Side-chain changes in a minibinder for a bacterial acyltransferase

The target is an acyltransferase from Gammaproteobacteria.

Target sequence: MKGVNVSNPYNLSVGENSGLGINAYLSCVAEVSIGDRVLMGPDVMIFTSDHNWCGIDKTYFNKGMSEAPVTIEDDVWIGARAIILKGIKVGKGATIAAGSVVTKDVESMSVVGGVPAKFIKYK

Starting binder sequence: GRPMSKDEMDVLRILFGQLMDMKEDGKVSQHAVDTFEEILLEWASQFGLYSLEDIEQKLDDYYNN

A model of the two together, with the target as the first chain:
């Protein structure tokens, strides 16, 4: 896919009939598992780590990193420019609206959206 | 802008940290960095935060003081 950036490809699995969108960015410090028939719009970003912010020195350079895997189950649709944060499980058949930032697990067969993403409806 | 909730402050912290990591990583495309920064700044502007410096100051005030 054009412009796709995947760190540590050994940590990425992608199921059948799934695709990474144009300019996808996947930071696979921990595992990223993408199931079957998953669709992504352009510029989707997936992270599996973040900084642990502490107030002692007021900079991120001295912070430890935490990591947790991301799981995208079968039949998920991820809208353009959506951002998925570490440790998130997106349940089977869910839809993530374009431009959303997903900070919590997404229930199967639900539609979520916004920053941070919130439940909208069941499919 | 309006006061930010704890959840919104958590999102701000996490996204800012991710952006700084992306900028420091020599393997991340400039397009990915620019797109992420644009998403963050557009969202933050609704709270009166218009630059990365504004965001950093907000985080320092909230978490470190």
């Amino acid at each position: 896919m054009k412009g796709v950036n995947v760190s540590n490809p050994y940590n990425l699995s992608v199921g059948e009939n799934s695709g990474l969108g144009i300019n996808a960015y996947l930071s696979c410090v921990a595992e990223v598992s993408i199931g079957d028939r998953v669709l992504m719009g352009p510029d989707v970003m997936i992270f599996t780590s973040d900084h642990n912010w502490c107030g002692i020195d007021k900079t991120y350079f001295n912070k430890g990193m935490s990591e947790a895997p991301v799981t995208i189950e079968d039949d998920v649709w991820i809208g353009a420019r959506a951002i998925i944060l570490k440790g998130i499980k997106v349940g089977k058949g869910a839809t993530i609206a374009a431009g959303s930032v997903v900070t919590k697990d997404v229930e199967s067969m639900s539609v979520v959206g916004g920053v941070p993403a919130k439940f909208i409806k069941y499919k | 802008g309006r006061p930010m909730s704890k959840d919104e402050m958590d999102v701000l912290r996490i996204l800012f940290g991710q952006l700084m990591d992306m900028k420091e990583d020599g393997k991340v495309s400039q397009h990915a960095v620019d797109t992420f920064e644009e998403i963050l700044l557009e969202w933050a502007s609704q709270f009166g935060l218009y630059s990365l410096e504004d965001i950093e100051q907000k985080l320092d005030d909230y978490y470190n003081n």

Every structure and binding effect described here is a computed prediction, and none has been measured.

Suppose the first helix of the binder carried Q18L. Would it become a poorer binder? No, it is predicted to be a better one. The glutamine lies against the target's F47 and hydrogen-bonds to the backbone of target S49. Leucine gives up that bond, stays against F47 and also meets target D50. Elsewhere, the salt bridge from binder D7 to target K118 is lost. A reasonable inference is that a medium-sized nonpolar side chain suits the aromatic face of F47 well enough to outweigh these losses. The Q18L design becomes the baseline.

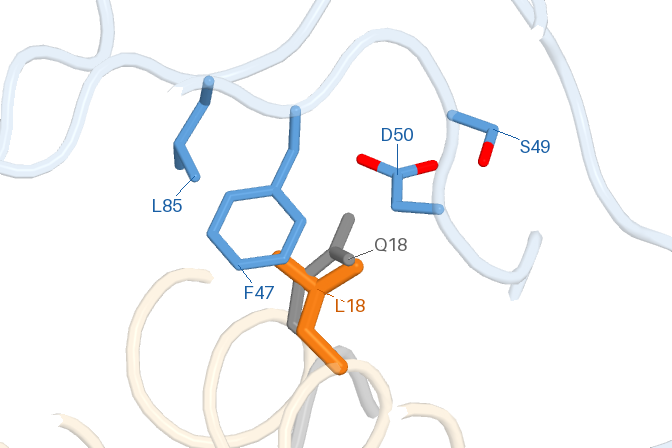
Q18L beside target F47, S49, D50 and L85, with the old side chain in gray, the new one in orange and the target's residues in blue. The close-ups each come from a single predicted structure, whose polar contacts are dashed; a bond that most other predictions lack is treated as absent in the text.

Is I14T, a turn earlier in that helix, expected to increase affinity for the target? No, little change is expected. Isoleucine touches target D50 and L85, while the smaller, more polar threonine touches only L85. The contact with D50 seems to contribute little, and the baseline keeps isoleucine.

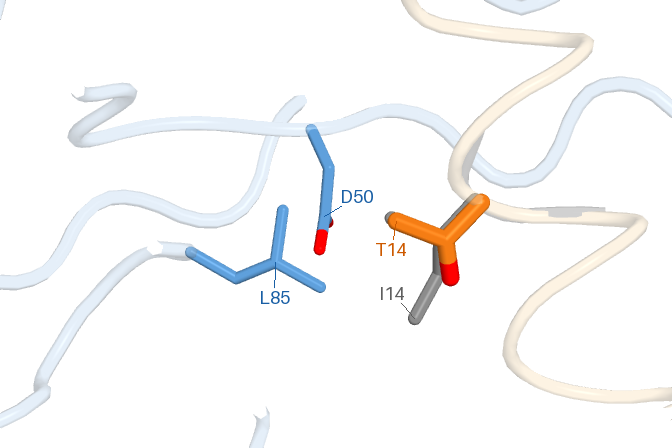
I14T with target D50 and L85.

Is K27R, in the loop after the binder's first helix, predicted to strengthen or weaken binding? Neither; predicted binding stays about the same. The backbone of the lysine hydrogen-bonds to target N5, whereas the arginine only grazes that residue. The positive charge is conserved, and the bond appears dispensable. Lysine stays.

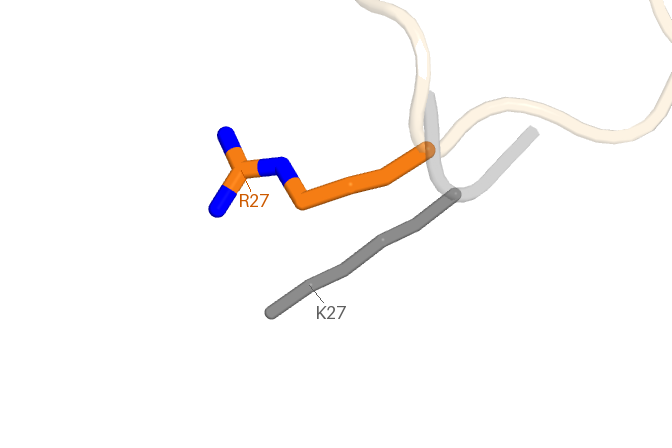
K27R, with no target residue near enough to be drawn.

Does Y63M, in the binder's third helix, reduce binding? No, in the prediction binding holds. Tyrosine and methionine both rest against target W53. A flexible, sulfur-containing side chain can lie along an indole ring, which may be why it stands in for the aromatic one. With nothing gained, the baseline is unchanged.

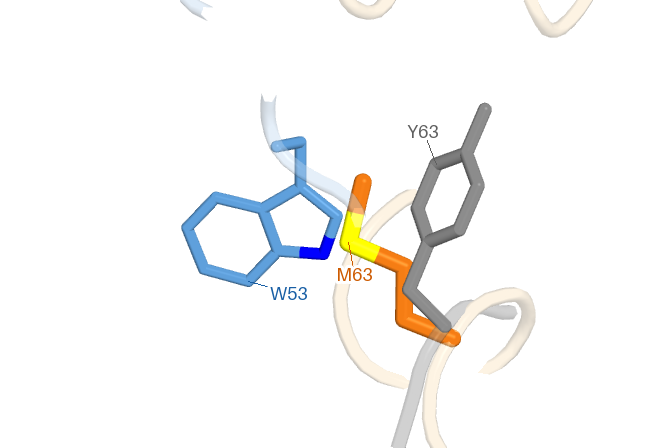
Y63M with target W53.

Suppose we return to binder position 18 and make L18F. Would binding suffer? Yes, it is predicted to be far weaker. Phenylalanine keeps leucine's contacts with target F47 and D50 and extends to target S49 and L85, while binder I14 loses touch with D50. Touching more of the target need not mean fitting it better: the rigid ring may be too bulky here and disturb how the helix sits. Leucine is retained.

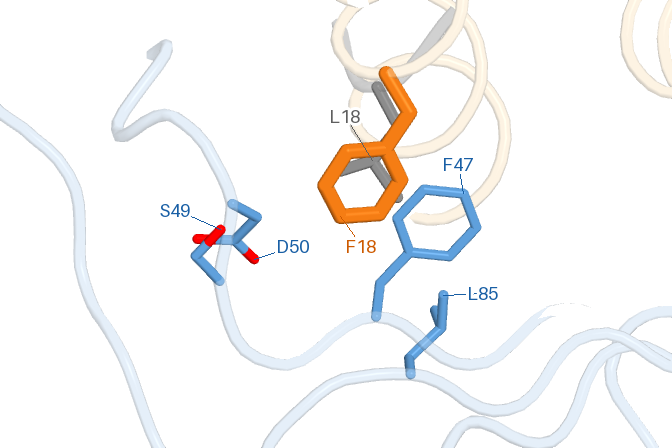
L18F among target F47, S49, D50 and L85.

Is A32I, in the binder's second helix, expected to raise affinity? No, it should stay about level. Alanine sits against target Y25, and isoleucine reaches both Y25 and target N5, as the backbone bond from binder K27 to N5 disappears. There seems to be room for a larger side chain but no reward for it, so alanine remains.

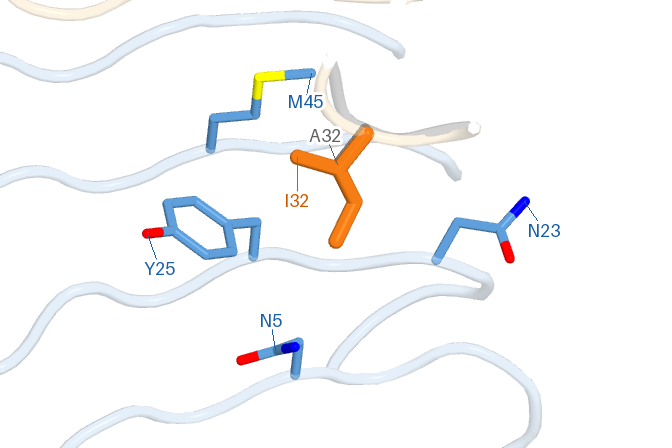
A32I with target N5, N23, Y25 and M45.

Next door on the binder, is H31N predicted to strengthen or weaken binding? Neither, to any clear degree. Histidine lies against target N23 and hydrogen-bonds to it and to target D43; the shorter asparagine only brushes N23. Meanwhile, salt bridges form from binder D7 to target K118 and from binder E42 to target R81. These may compensate, or the histidine's bonds may be worth little in competition with water. The change is not kept.

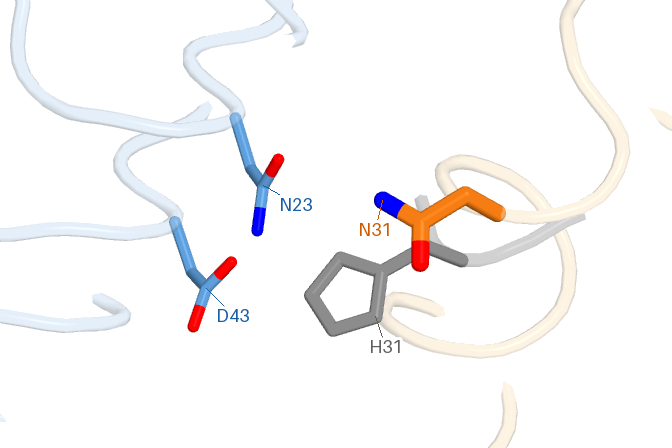
H31N with target N23 and D43.

Does D60E, in the third helix, reduce binding? No, modelled binding holds. The binder's aspartate forms a salt bridge with target K58. Glutamate has the same charge on a longer arm, but it loses the bridge and makes only glancing contact with the target's Y60. That ion pair appears to matter little, and the baseline stands.

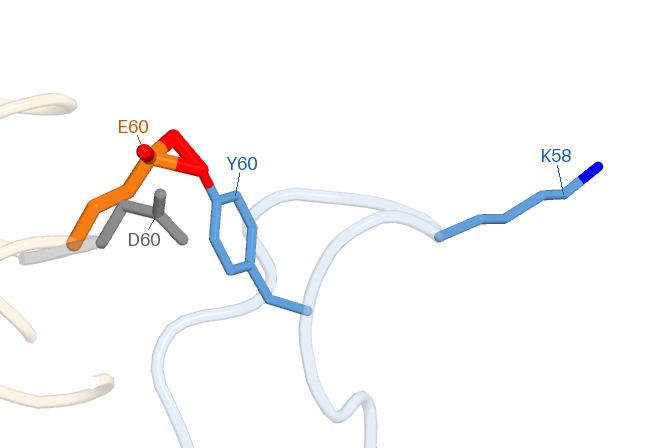
Binder change D60E with target K58 and Y60.

Suppose the binder had L18V. Would it be a poorer binder? Yes, the prediction is a poorer one. Valine still meets target F47 but no longer reaches target D50, and new polar contacts elsewhere, including binder R13 to target N52, do not make up the difference. Valine is shorter than leucine, and its branch next to the backbone is less favorable in a helix. Together with the glutamine and phenylalanine results, this suggests that the site needs the right shape as well as nonpolar character. Leucine stays.

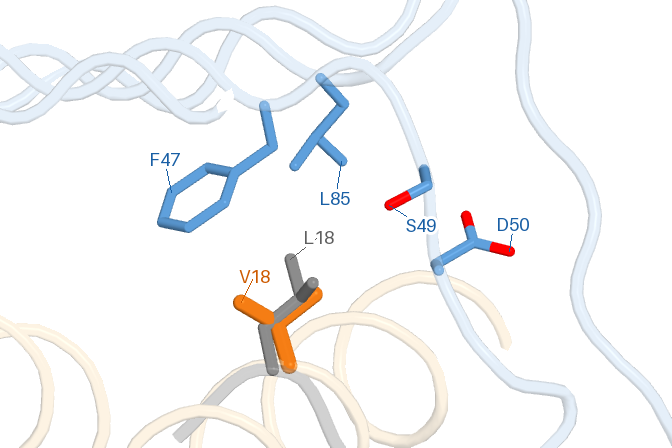
L18V among target F47, S49, D50 and L85.

Is E56Q, in the third helix, expected to increase affinity? No, no change is expected. Neither glutamate nor glutamine makes a lasting contact with the target, so removing the negative charge has little to act on. The baseline keeps glutamate.

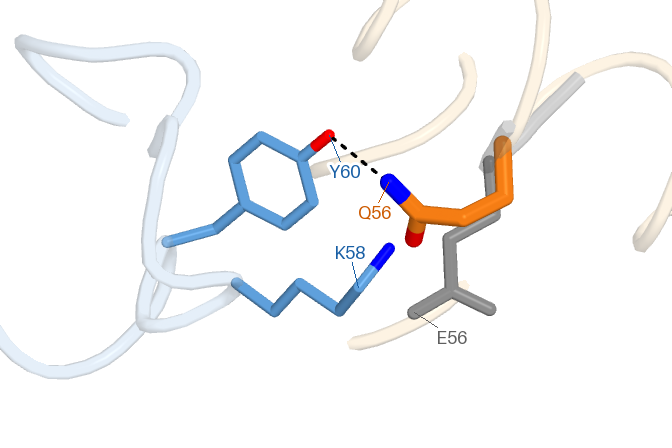
E56Q with target K58 and Y60.

Is I39F, in the second helix, predicted to strengthen or weaken binding? It is predicted to strengthen it. Isoleucine lies against target R81 and I83. Phenylalanine keeps I83, leaves R81 and reaches target G99 and V101. Glycine has no side chain, so the ring plausibly finds room there and covers a nonpolar patch that isoleucine cannot span. The salt bridge from binder D7 to target K118 also returns, though it does so in the H31N trial too, without any gain. I39F joins Q18L in the baseline.

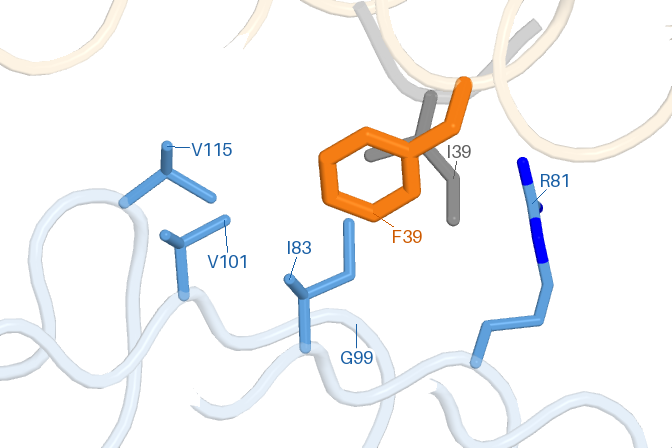
I39F among target R81, I83, G99, V101 and V115.

Does I14T reduce binding on this new baseline? No, predicted binding holds again. Here the binder's isoleucine touches only target L85, and threonine does the same. Threonine's methyl group may supply all the nonpolar surface that contact needs. Isoleucine is kept.

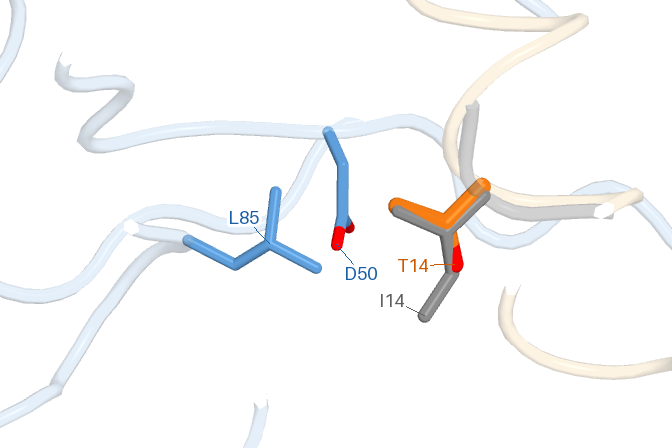
I14T on the Q18L and I39F background, with target D50 and L85.

Suppose the second helix carried W43F. Would that make a poorer binder? No, it is predicted to be about as good as before. Tryptophan and phenylalanine both lean on target V115, although with the smaller ring binder L15 loses contact with target V101. A single ring appears sufficient here, but it brings no advantage and tryptophan remains.

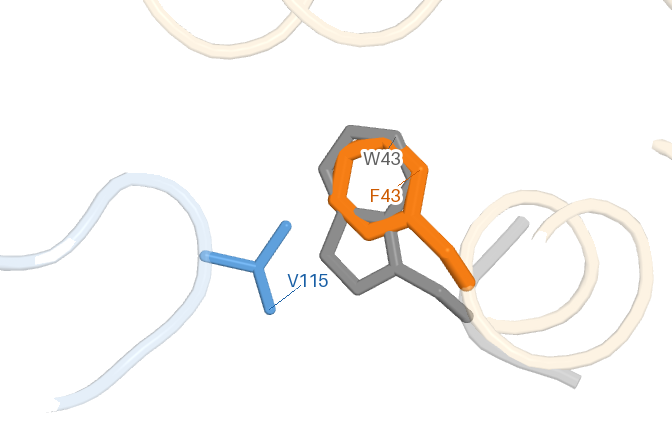
W43F with target V115.

Is L18K expected to increase the binder's affinity? No, a large decrease is expected. Lysine still lies along target F47 and hydrogen-bonds to both the backbone and side chain of target S49, but it loses leucine's contact with target D50 and forms no salt bridge there. Nonpolar contacts also fall away, from binder L15 to target V101, binder M22 to F47 and binder A32 to target Y25. The likely reading is that a charge is costly to bury here and unsettles the surrounding packing. As with the original glutamine, bonding to S49 seems a poor substitute for leucine's fit, and the baseline is unchanged.

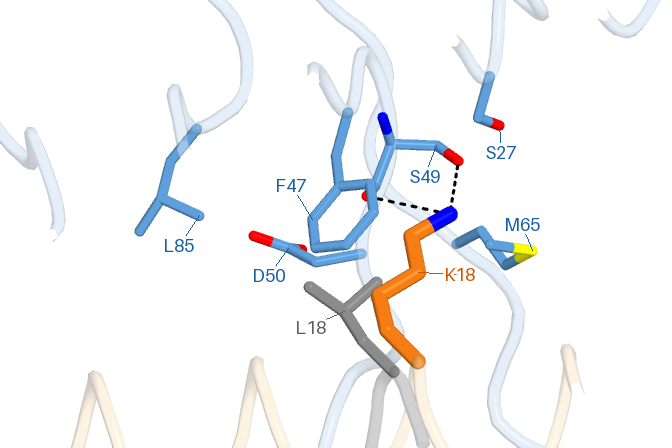
L18K with nearby target residues, including F47, S49, D50 and L85.

One position earlier on the binder, is G17F predicted to strengthen or weaken binding? Neither; it comes out about the same. Glycine only skims the target's Y60, whereas phenylalanine settles against target H51 and W53. Contact between aromatic rings is often favorable, so the contacts do not explain the lack of gain. Glycine stays.

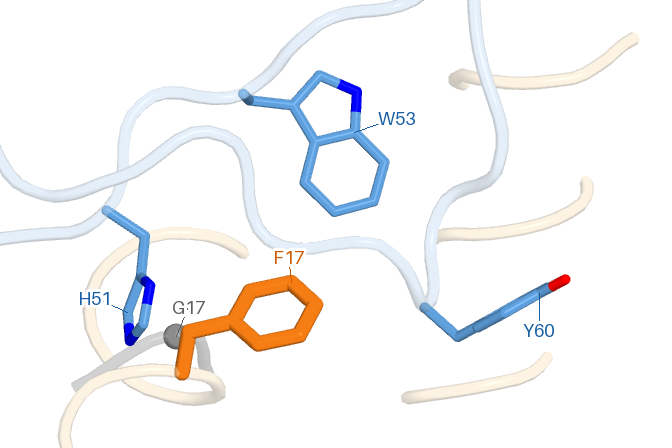
G17F with target H51, W53 and Y60.

Does N64T, near the end of the third helix, reduce binding? No, computed binding holds. Asparagine rests against target K58, and threonine rests against target I56 instead. One small contact seems to replace another of similar worth, and the change is not adopted.

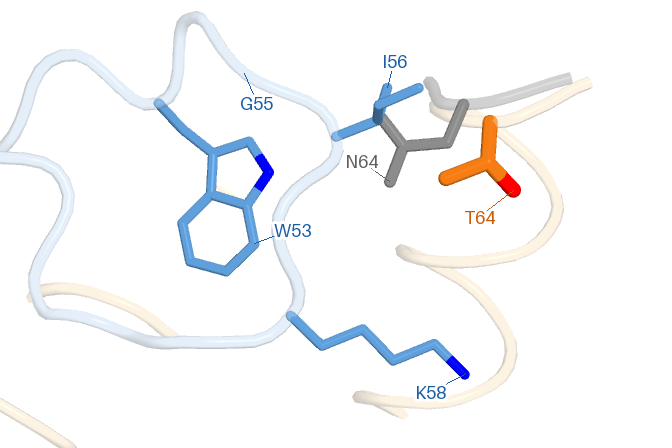
N64T with target W53, G55, I56 and K58.

Suppose F36Y added a hydroxyl group in the second helix. Would this be a poorer binder? Yes, it is predicted to be poorer. Both rings contact target M45, F47 and I83, although with tyrosine binder A32 loses touch with target Y25. Those ring neighbors are all nonpolar and the hydroxyl finds no hydrogen-bond partner on the target, so it probably sheds water without compensation or crowds the site. Phenylalanine is retained.

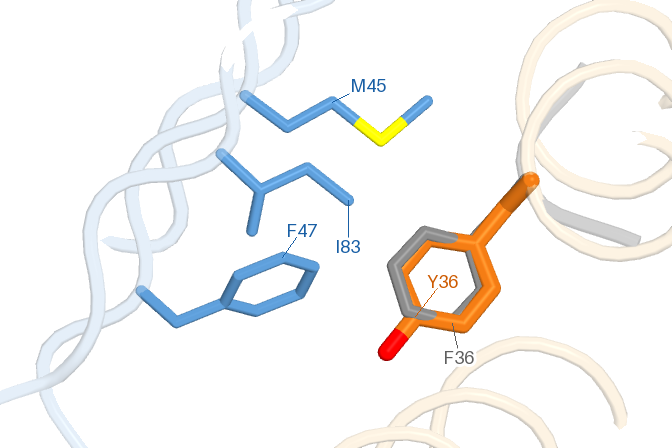
F36Y with target M45, F47 and I83.

Is E38N, in the same helix, expected to increase affinity? No, it is expected to stay much the same. In the starting design this glutamate forms a salt bridge with target R81, but in the baseline it scarcely reaches it. Asparagine makes no persistent target contact, so there seems little to lose or gain. Glutamate stays.

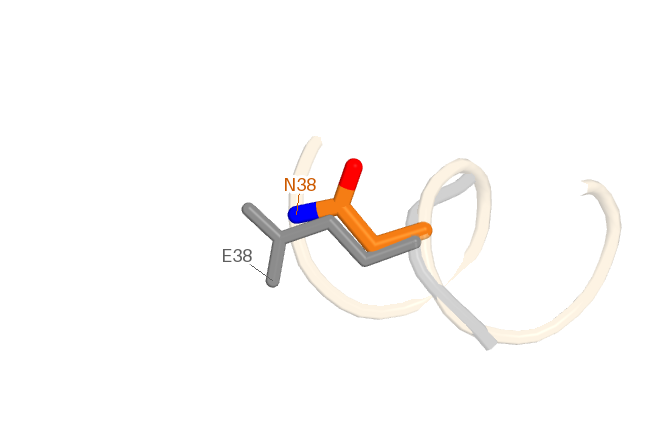
E38N, with no target residue close enough to appear.

Is D60Y, in the binder's third helix, predicted to strengthen or weaken binding? Neither; the prediction hardly moves. The aspartate now only grazes target K58, and tyrosine only grazes target I56. As with D60E, this position seems too loosely engaged for its chemistry to matter much. The baseline keeps aspartate.

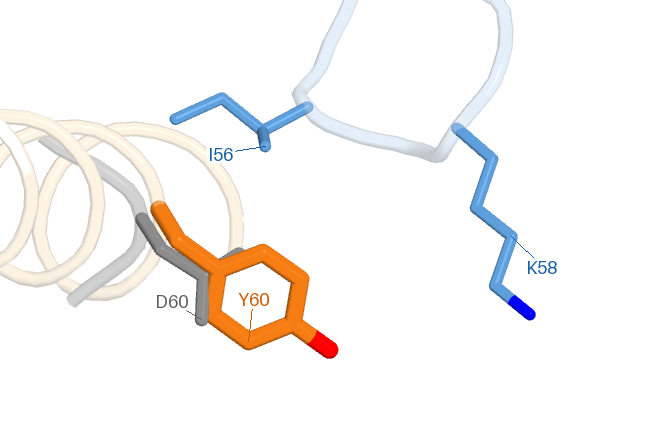
D60Y with target I56 and K58.

The best design overall therefore carries just Q18L and I39F. It is predicted to bind far better than the starting design, and its interface is modelled with confidence.

Final binder sequence: GRPMSKDEMDVLRILFGLLMDMKEDGKVSQHAVDTFEEFLLEWASQFGLYSLEDIEQKLDDYYNN

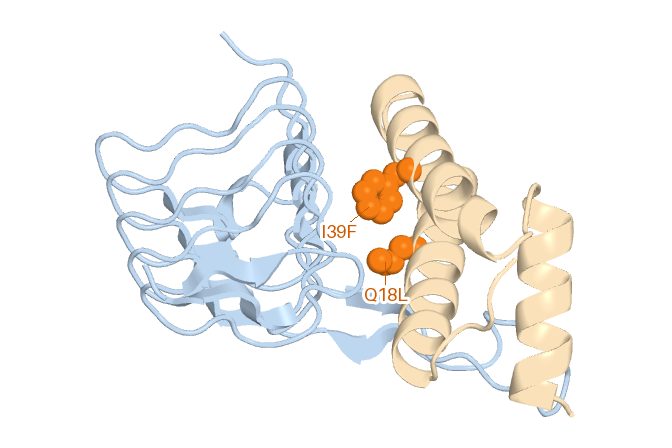
The final complex, with the target in pale blue, the binder in pale orange and the changed side chains, L18 and F39, as orange spheres.

So what does this target want from a binder? The predictions favor well-fitted nonpolar side chains over the target's M45, F47, I83, G99 and V101, and binder positions 18, 36 and 39 carry the clearest effects. Position 18 favors leucine against F47 over glutamine, valine, phenylalanine or lysine. Position 36 favors phenylalanine over tyrosine among M45, F47 and I83. Position 39 favors phenylalanine over isoleucine, with a ring that reaches G99 and V101. Binder V11, L15, M22 and V28 extend the modelled nonpolar contact, though no trial tests them.

Binder positions 14, 17, 27, 31, 32, 38, 43, 56, 60, 63 and 64 tolerate the changes tried, and several hydrogen bonds and salt bridges come and go with little predicted effect. What the predictions disfavor is a charged, polar, oversized or undersized side chain at position 18, and a hydroxyl on the ring at position 36. Against this target, they favor a close nonpolar fit over simply adding contacts.